Client: The site on my target, a DUF5659 domain-containing protein, mixes oily and aromatic side chains with lysines, an arginine and an aspartate. How can a binder cover the greasy parts while accommodating the charges?

The target sequence is: MTKKLSKNQLPKNKNATSDNGFLSTYDLGVSASLITAGFELFSLDRTNPRKIKFSFYLGAGIEKVVNDYWANKLEIKARAFFDNIKMLKNRIYSN

My starting minibinder, 91 residues long, is: NEDRLSEEELDELEEALKEFFEIALSSFFDPQDIYDALDEATPGFSPEVREEVDEFVEQGLRNAIQPRSREEKERIFREEWRRLRRRLRRQ

Predicted structure:
Amino acid sequence: MTKKLSKNQLPKNKNATSDNGFLSTYDLGVSASLITAGFELFSLDRTNPRKIKFSFYLGAGIEKVVNDYWANKLEIKARAFFDNIKMLKNRIYSN
Amino acid sequence: NEDRLSEEELDELEEALKEFFEIALSSFFDPQDIYDALDEATPGFSPEVREEVDEFVEQGLRNAIQPRSREEKERIFREEWRRLRRRLRRQ
């Protein structure tokens, strides 16, 4: 099961060239949680300014962080999370 | 003219945008929630009016994160609102 969150080979086809090698979210809280937990932000898509999309490189445990966040079970360093929320807002609105 | 706003609609919009401004000065908000709340508060606006309001909100969010005093942020908000109100007013 730990085969990883690899590219797009799971549901539809056997094509090894899937472009879905990232975890994406529109949620600021999830994104700050992932950064606080040590995952790397790949891109910040501002094409729709009303709905900013954050994309993260896949890595071991990334889905657990997301699941724990929504289950209200995530334990992370509080000050770092707060600072990461502020940092993400600066990246969205500072250019 | 039908897409422009009455004085009553402008007053209601002003109150909603003042609430937005106070939230935008907070460190604990998600900007997407602001846009969702404005959509709920403005169901009858034309696409053109919504675009103008969206631009005001985006500039307001940019203002809120600047290293400026609250008083200066308020002054900028009031100036931008005055301009928006004038553009949206029904002739």

Consultant: We can compare each mutant with the parent sequence, meaning the best design so far. Every structure and outcome here comes from computation, and none from a binding measurement. Substitutions always refer to the binder.

Client: What does Q32E do in helix 2?

Consultant: Predicted affinity is lower. Binder Gln32 only brushes target Tyr26, Arg50 and Lys51. An acid might seem suited to those basic neighbours, but the mutant cannot be placed reliably, so the contacts offer no explanation.

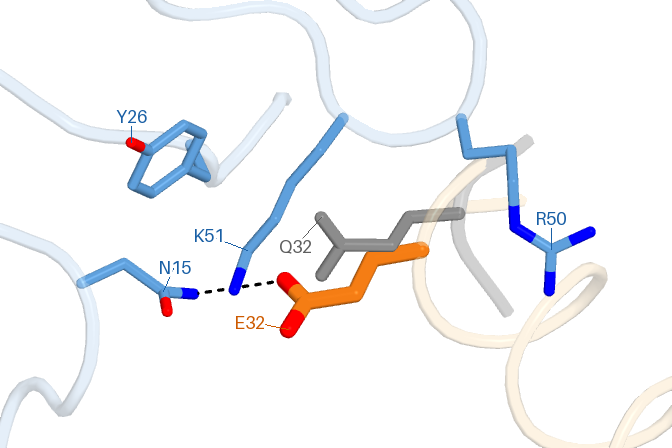
Q32E is shown near target Tyr26, Arg50 and Lys51, with the old side chain gray, the new one orange and target residues blue. Only one of the repeated predictions is pictured each time, with dashes for its possible hydrogen bonds; the discussion ignores those that don't recur across predictions.

Client: And Y35E, in the same helix?

Consultant: The modelled interaction gets weaker. Binder Tyr35 lies against target Arg50 and shares a backbone hydrogen bond with it. The glutamate mutant's position is uncertain, but an opposite charge apparently cannot replace the ring's broad surface.

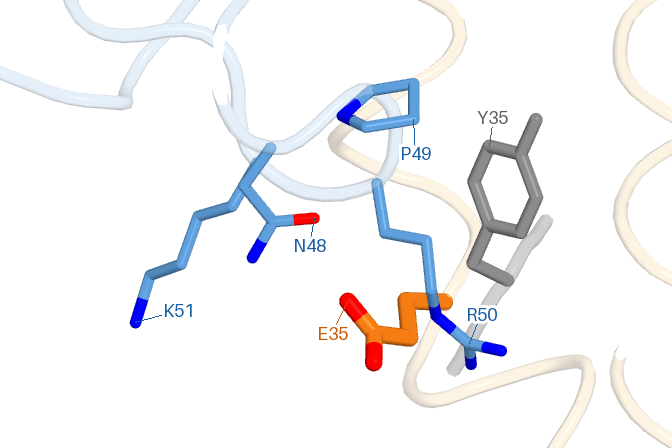
Y35E is laid onto the earlier pose beside target Pro49 and Arg50.

Client: What about F28L, in the loop before helix 2?

Consultant: This mutant is predicted to bind more tightly and becomes the parent sequence. Leucine keeps the phenylalanine's contact with target Phe82, while binder Ser27 gains one with target Lys86. The smaller hydrophobic side chain may let the loop settle better.

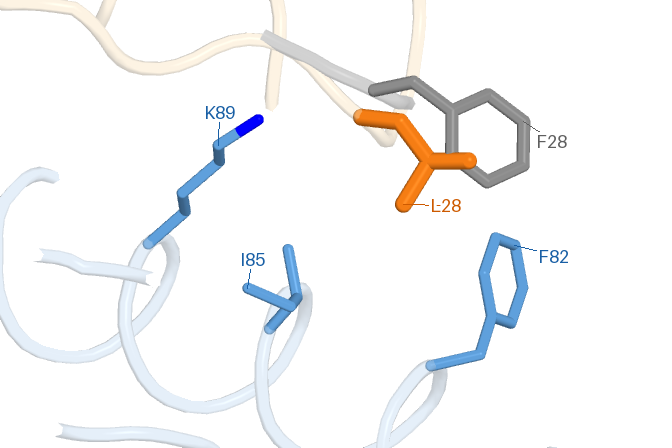
F28L appears with target Phe82, Ile85 and Lys89.

Client: How does S26K/R62V fare?

Consultant: Predicted affinity is much lower, with no dependable binding arrangement. Binder Ser26 only grazes target Lys89, whereas Arg62, in helix 3, rests on target Tyr93 and hydrogen-bonds to its backbone. Valine's side chain cannot make that bond, and the added lysine could repel Lys89, but their effects cannot be separated.

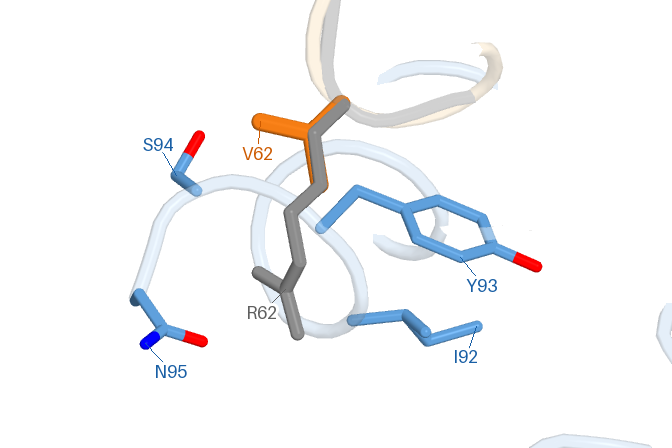
R62V is overlaid on the earlier pose near target Tyr93 and Ser94.

Client: What happens with L28Y/D54E?

Consultant: The modelled interaction gets far weaker. In the parent sequence, Leu28 meets target Phe82, and Asp54 in helix 3 forms a salt bridge with target Arg50. Both replacements are larger and might disturb the fit, though the mutant has no trustworthy placement and neither can be singled out.

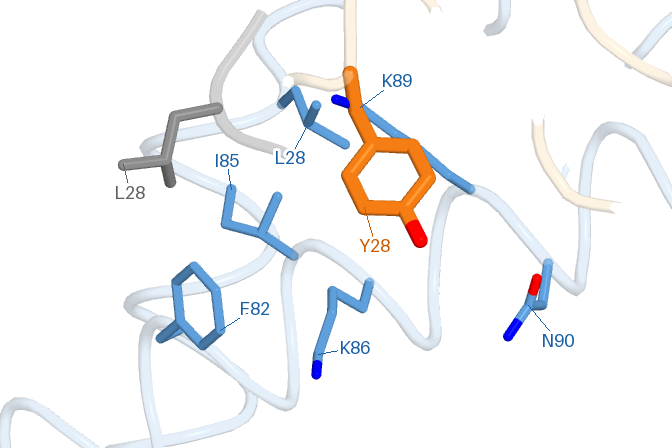
L28Y is superimposed on the earlier pose among target Phe82, Ile85 and Lys86.

Client: What does Q32D give?

Consultant: Much lower predicted affinity, and no clear docking position. Both acids fare worse than the binder's neutral Gln32, suggesting that negative charge is unwelcome here despite the nearby target Arg50 and Lys51.

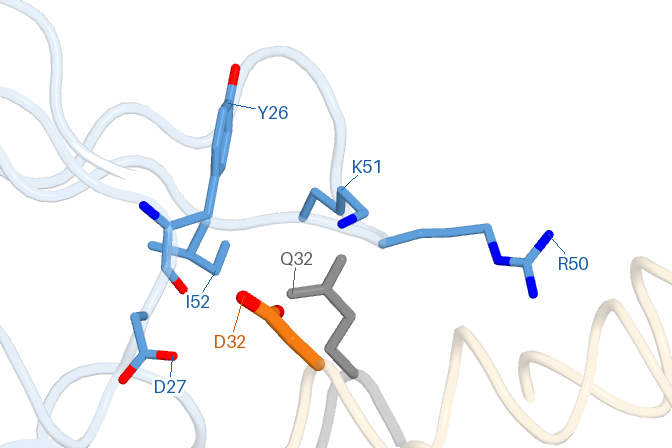
Q32D is drawn with target Tyr26, Asp27, Arg50 and Lys51.

Client: And the pair S26H/L28M?

Consultant: It is predicted to bind more weakly. Binder His26 skims target Lys89 just as serine does, while Met28 reaches target Phe81 and Ile85 as well as Phe82. That wider hydrophobic contact does not explain the decline, and either substitution could be responsible.

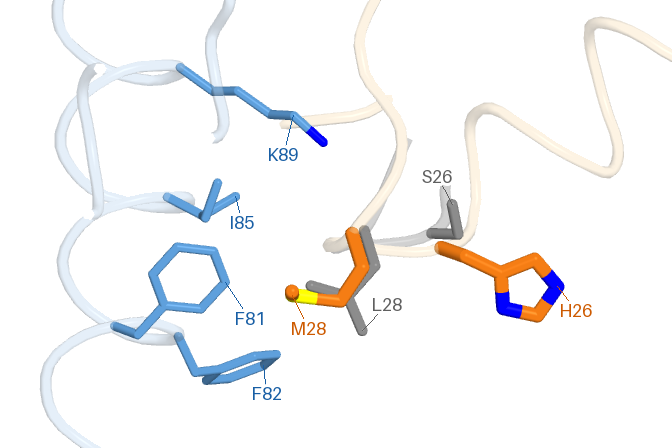
S26H/L28M is shown with target Phe81, Phe82, Ile85 and Lys89.

Client: What about reversing a loop charge with D30K?

Consultant: Predicted affinity is far lower. Binder Asp30 sits close to the target's Asp27, so lysine looks like a way to turn repulsion into attraction. Yet the mutant finds no convincing fit, which that charge pair alone cannot account for.

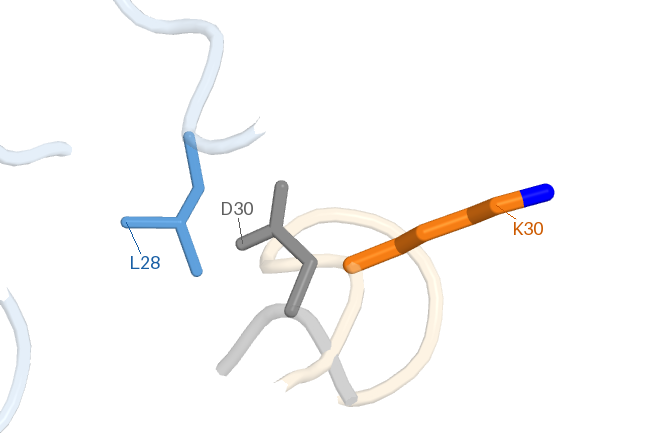
D30K is laid onto the earlier pose next to target Leu28.

Client: How does Y35V compare?

Consultant: The modelled interaction gets much weaker, and the complex is uncertain. Valine is hydrophobic but short, and less comfortable in a helix. Taken with Y35E, this suggests that binder Tyr35 supplies a ring with the reach to lie along target Arg50.

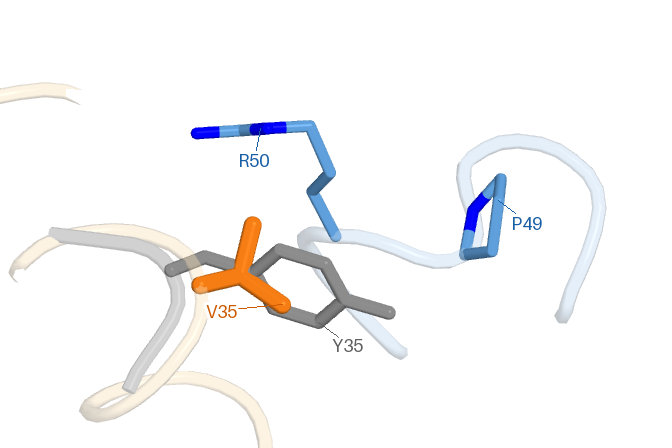
Y35V is overlaid on the earlier pose by target Pro49 and Arg50.

Client: And D39T, further along helix 2?

Consultant: This mutant is predicted to bind far more weakly. Binder Asp39 forms a salt bridge with target Arg50, which neutral threonine cannot do. No reliable structure emerges, but losing that charge pair is a plausible cause.

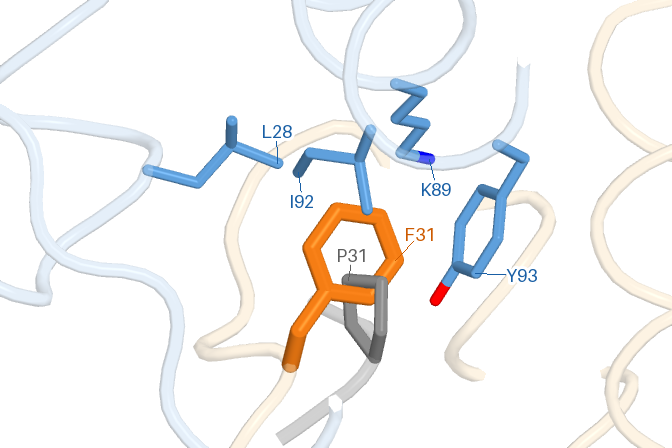
P31F, the substitution discussed next, is drawn with target Leu28, Lys89, Ile92 and Tyr93.

Client: What does P31F/D54E do?

Consultant: Predicted affinity is much lower, with no settled arrangement. Binder Pro31 sits against target Tyr93 at the start of helix 2, and phenylalanine would change both its bulk and its backbone rigidity. Lengthening binder Asp54 might also upset its bridge to target Arg50. D54E occurs in both this pair and L28Y/D54E, but its own effect is not isolated.

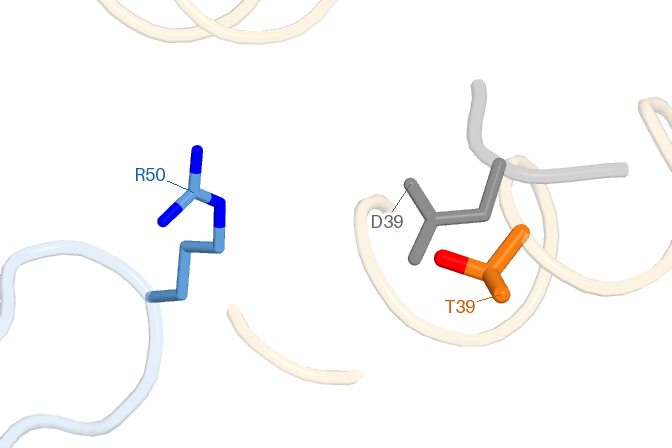
D39T is shown beside target Arg50.

Client: What about R62F by itself?

Consultant: The modelled interaction gets far weaker, and its geometry is unresolved. Phenylalanine could in principle touch target Tyr93, but its ring cannot donate binder Arg62's hydrogen bond to that residue's backbone. A long, flexible, polar side chain seems preferable here. The parent sequence still carries only F28L.

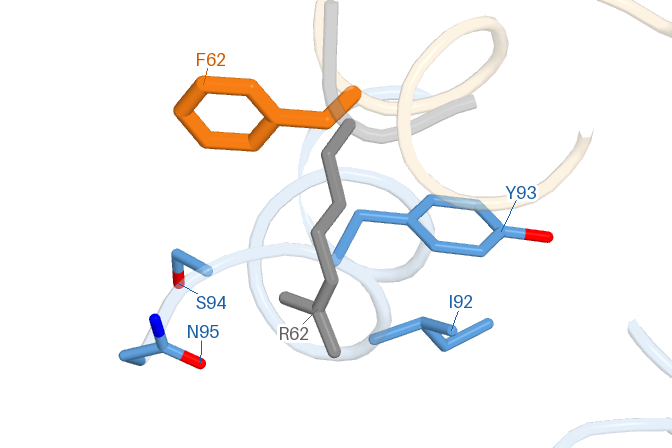
R62F appears with target Ile92, Tyr93, Ser94 and Asn95.

Client: How does S27D fare in the loop?

Consultant: Predicted affinity is higher, so S27D joins the parent sequence. Like serine, binder Asp27 touches target Phe82 and Lys86 and has a backbone hydrogen bond with Lys89. Binder Asp30 also gains contact with target Leu28. The acid probably suits the nearby lysines, although no salt bridge appears.

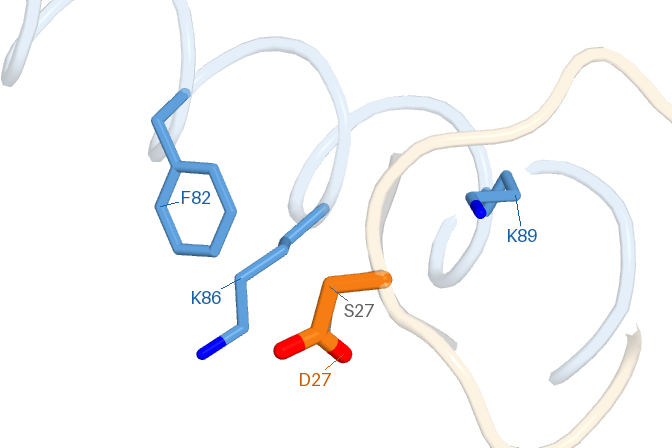
S27D is shown near target Phe82, Lys86 and Lys89, with the old binder laid onto the new pose.

Client: And two tryptophans, D27W/L61W?

Consultant: The mutant is predicted to bind more weakly. Binder Trp27 adds contact with target Lys89, and Trp61 in helix 3 keeps leucine's contact with target Tyr93. Binder Ser26 and Gln32 also gain contacts, but binder Leu28 leaves target Ile85, and binder Phe29 stops resting against Lys89. Those losses or the missing charge may outweigh the gains, though neither substitution is isolated.

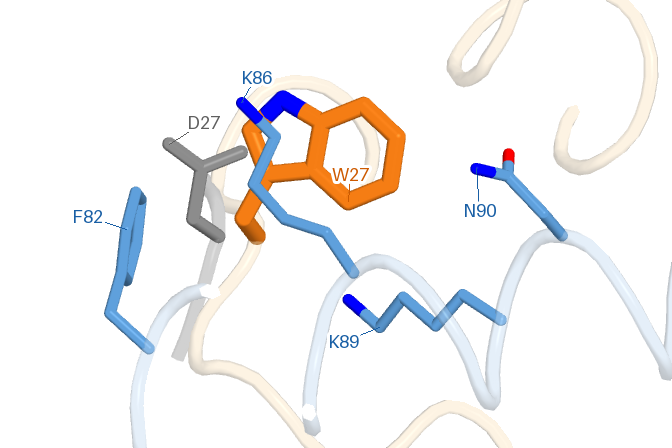
D27W is drawn among target Phe82, Lys86, Lys89 and Asn90.

Client: What happens with F29Y/L61F?

Consultant: The modelled interaction gets stronger, and both are carried forward. Binder Tyr29 still lies along target Lys89, though without the backbone hydrogen bond, and Phe61 brings an aromatic ring against target Tyr93. Binder Arg62 gains a hydrogen bond to target Asn95, while Asp54 loses its close packing with target Arg50. Either ring could supply the benefit.

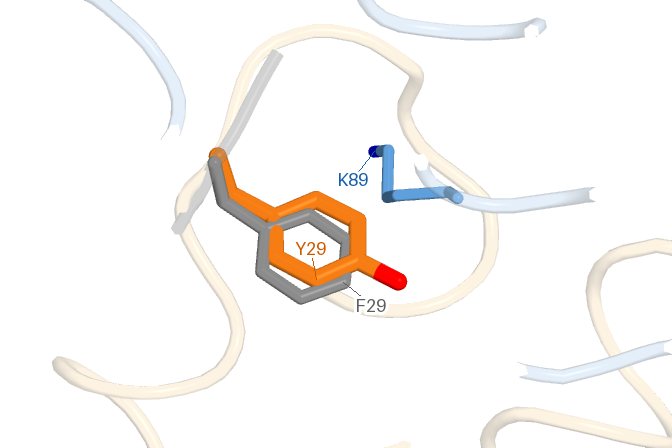
F29Y is shown beside target Lys89.

Client: What about A24M/E58L, in helices 1 and 3?

Consultant: Predicted affinity is higher, making this the parent sequence. Binder position 24 has no lasting target contact before or after. Leu58 nestles against target Pro49 and Tyr93, which glutamate hardly reaches. Binder Tyr35 also meets Pro49 and Tyr29 regains the backbone bond with target Lys89, while binder Arg62 loses its hydrogen bonds to target Tyr93 and Asn95. Covering those rings with leucine is a likely explanation, but Met24 may contribute.

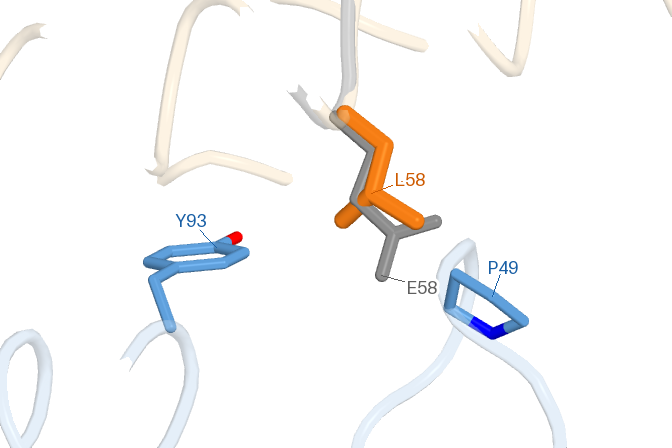
E58L appears with target Pro49 and Tyr93.

Client: How does Y29N compare?

Consultant: It is predicted to bind more weakly. Binder Asn29 keeps the backbone hydrogen bond with target Lys89 and adds another hydrogen bond to it, but loses the tyrosine's packing. A ring along the lysine's hydrocarbon stem seems worth more than the extra polar contact.

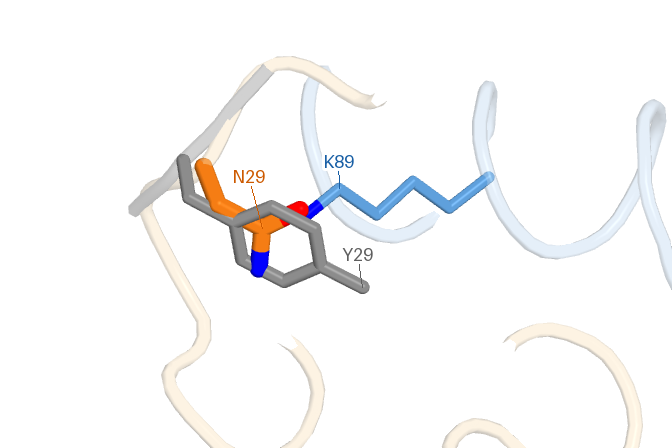
Y29N is drawn next to target Lys89.

Client: And D27W/D30W?

Consultant: The modelled interaction gets weaker. Binder Trp27 trades packing against target Phe82 for Lys89. Trp30 removes the like-charge pairing with target Asp27 and reaches target Gly29 and Ile85, but gives up aspartate's contact with target Leu28, including a hydrogen bond to its backbone. The binder's own Leu28 also loses Ile85, so the added bulk may displace useful loop contacts.

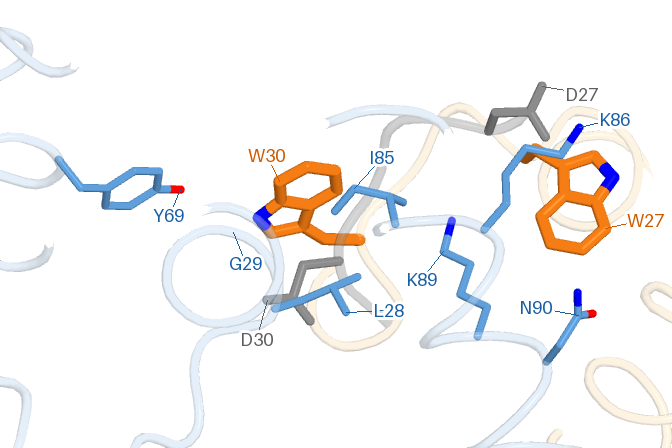
D27W/D30W is shown with target Leu28, Gly29, Ile85, Lys86 and Lys89.

Client: What does D27Q do?

Consultant: Predicted affinity is lower, so aspartate stays. Binder Gln27 retains the contact with target Phe82 and the backbone bond with Lys89, but no longer rests against Lys86. This supports the idea that a short acid suits these target lysines.

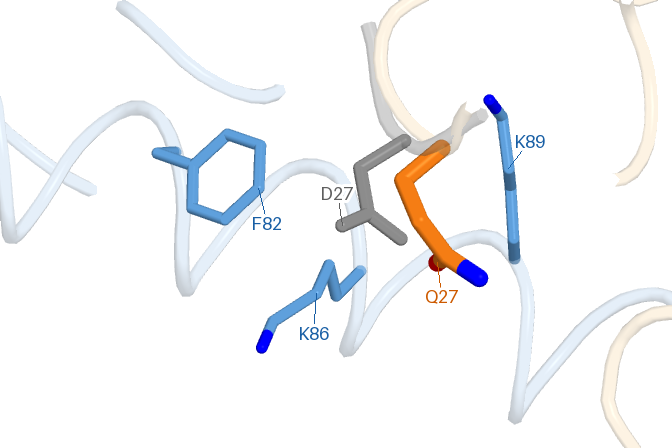
D27Q appears near target Phe82, Lys86 and Lys89, with the old binder overlaid on the new pose.

Client: Which design comes out best overall?

Consultant: The one carrying A24M/S27D/F28L/F29Y/E58L/L61F. Its predicted affinity is far higher than the starting design's, and its interface is modelled with confidence.

Its sequence is: NEDRLSEEELDELEEALKEFFEIMLSDLYDPQDIYDALDEATPGFSPEVREEVDEFVLQGFRNAIQPRSREEKERIFREEWRRLRRRLRRQ

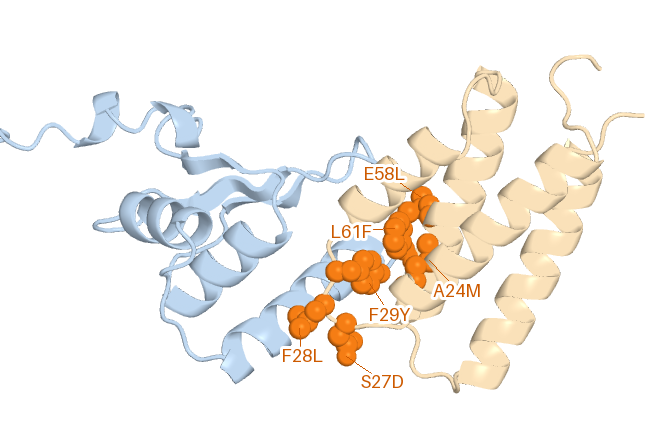
The final complex shows the target in pale blue and the binder in pale orange, with side chains that differ from the start as orange spheres.

Client: So what does this target want from a binder?

Consultant: The predictions favor a closely fitted loop against target Phe82, Ile85, Lys86 and Lys89, with a short acid at binder position 27, leucine at 28 and an aromatic ring at 29. Binder Asp30 adds a hydrogen bond to the backbone of target Leu28.

Around target Arg50, they favor binder Tyr35 plus salt bridges from Asp39 and Asp54. Around target Tyr93, they favor a largely hydrophobic cradle of binder Pro31, Leu58, Phe61 and Ile65, together with Arg62.

They disfavor acids at binder position 32, lysine at 30, phenylalanine at 62, and removing the ring at 29 or 35 or the charge at 27 or 39. Loop tryptophans and a longer acid at 54 also look unpromising, though that evidence comes only from paired substitutions.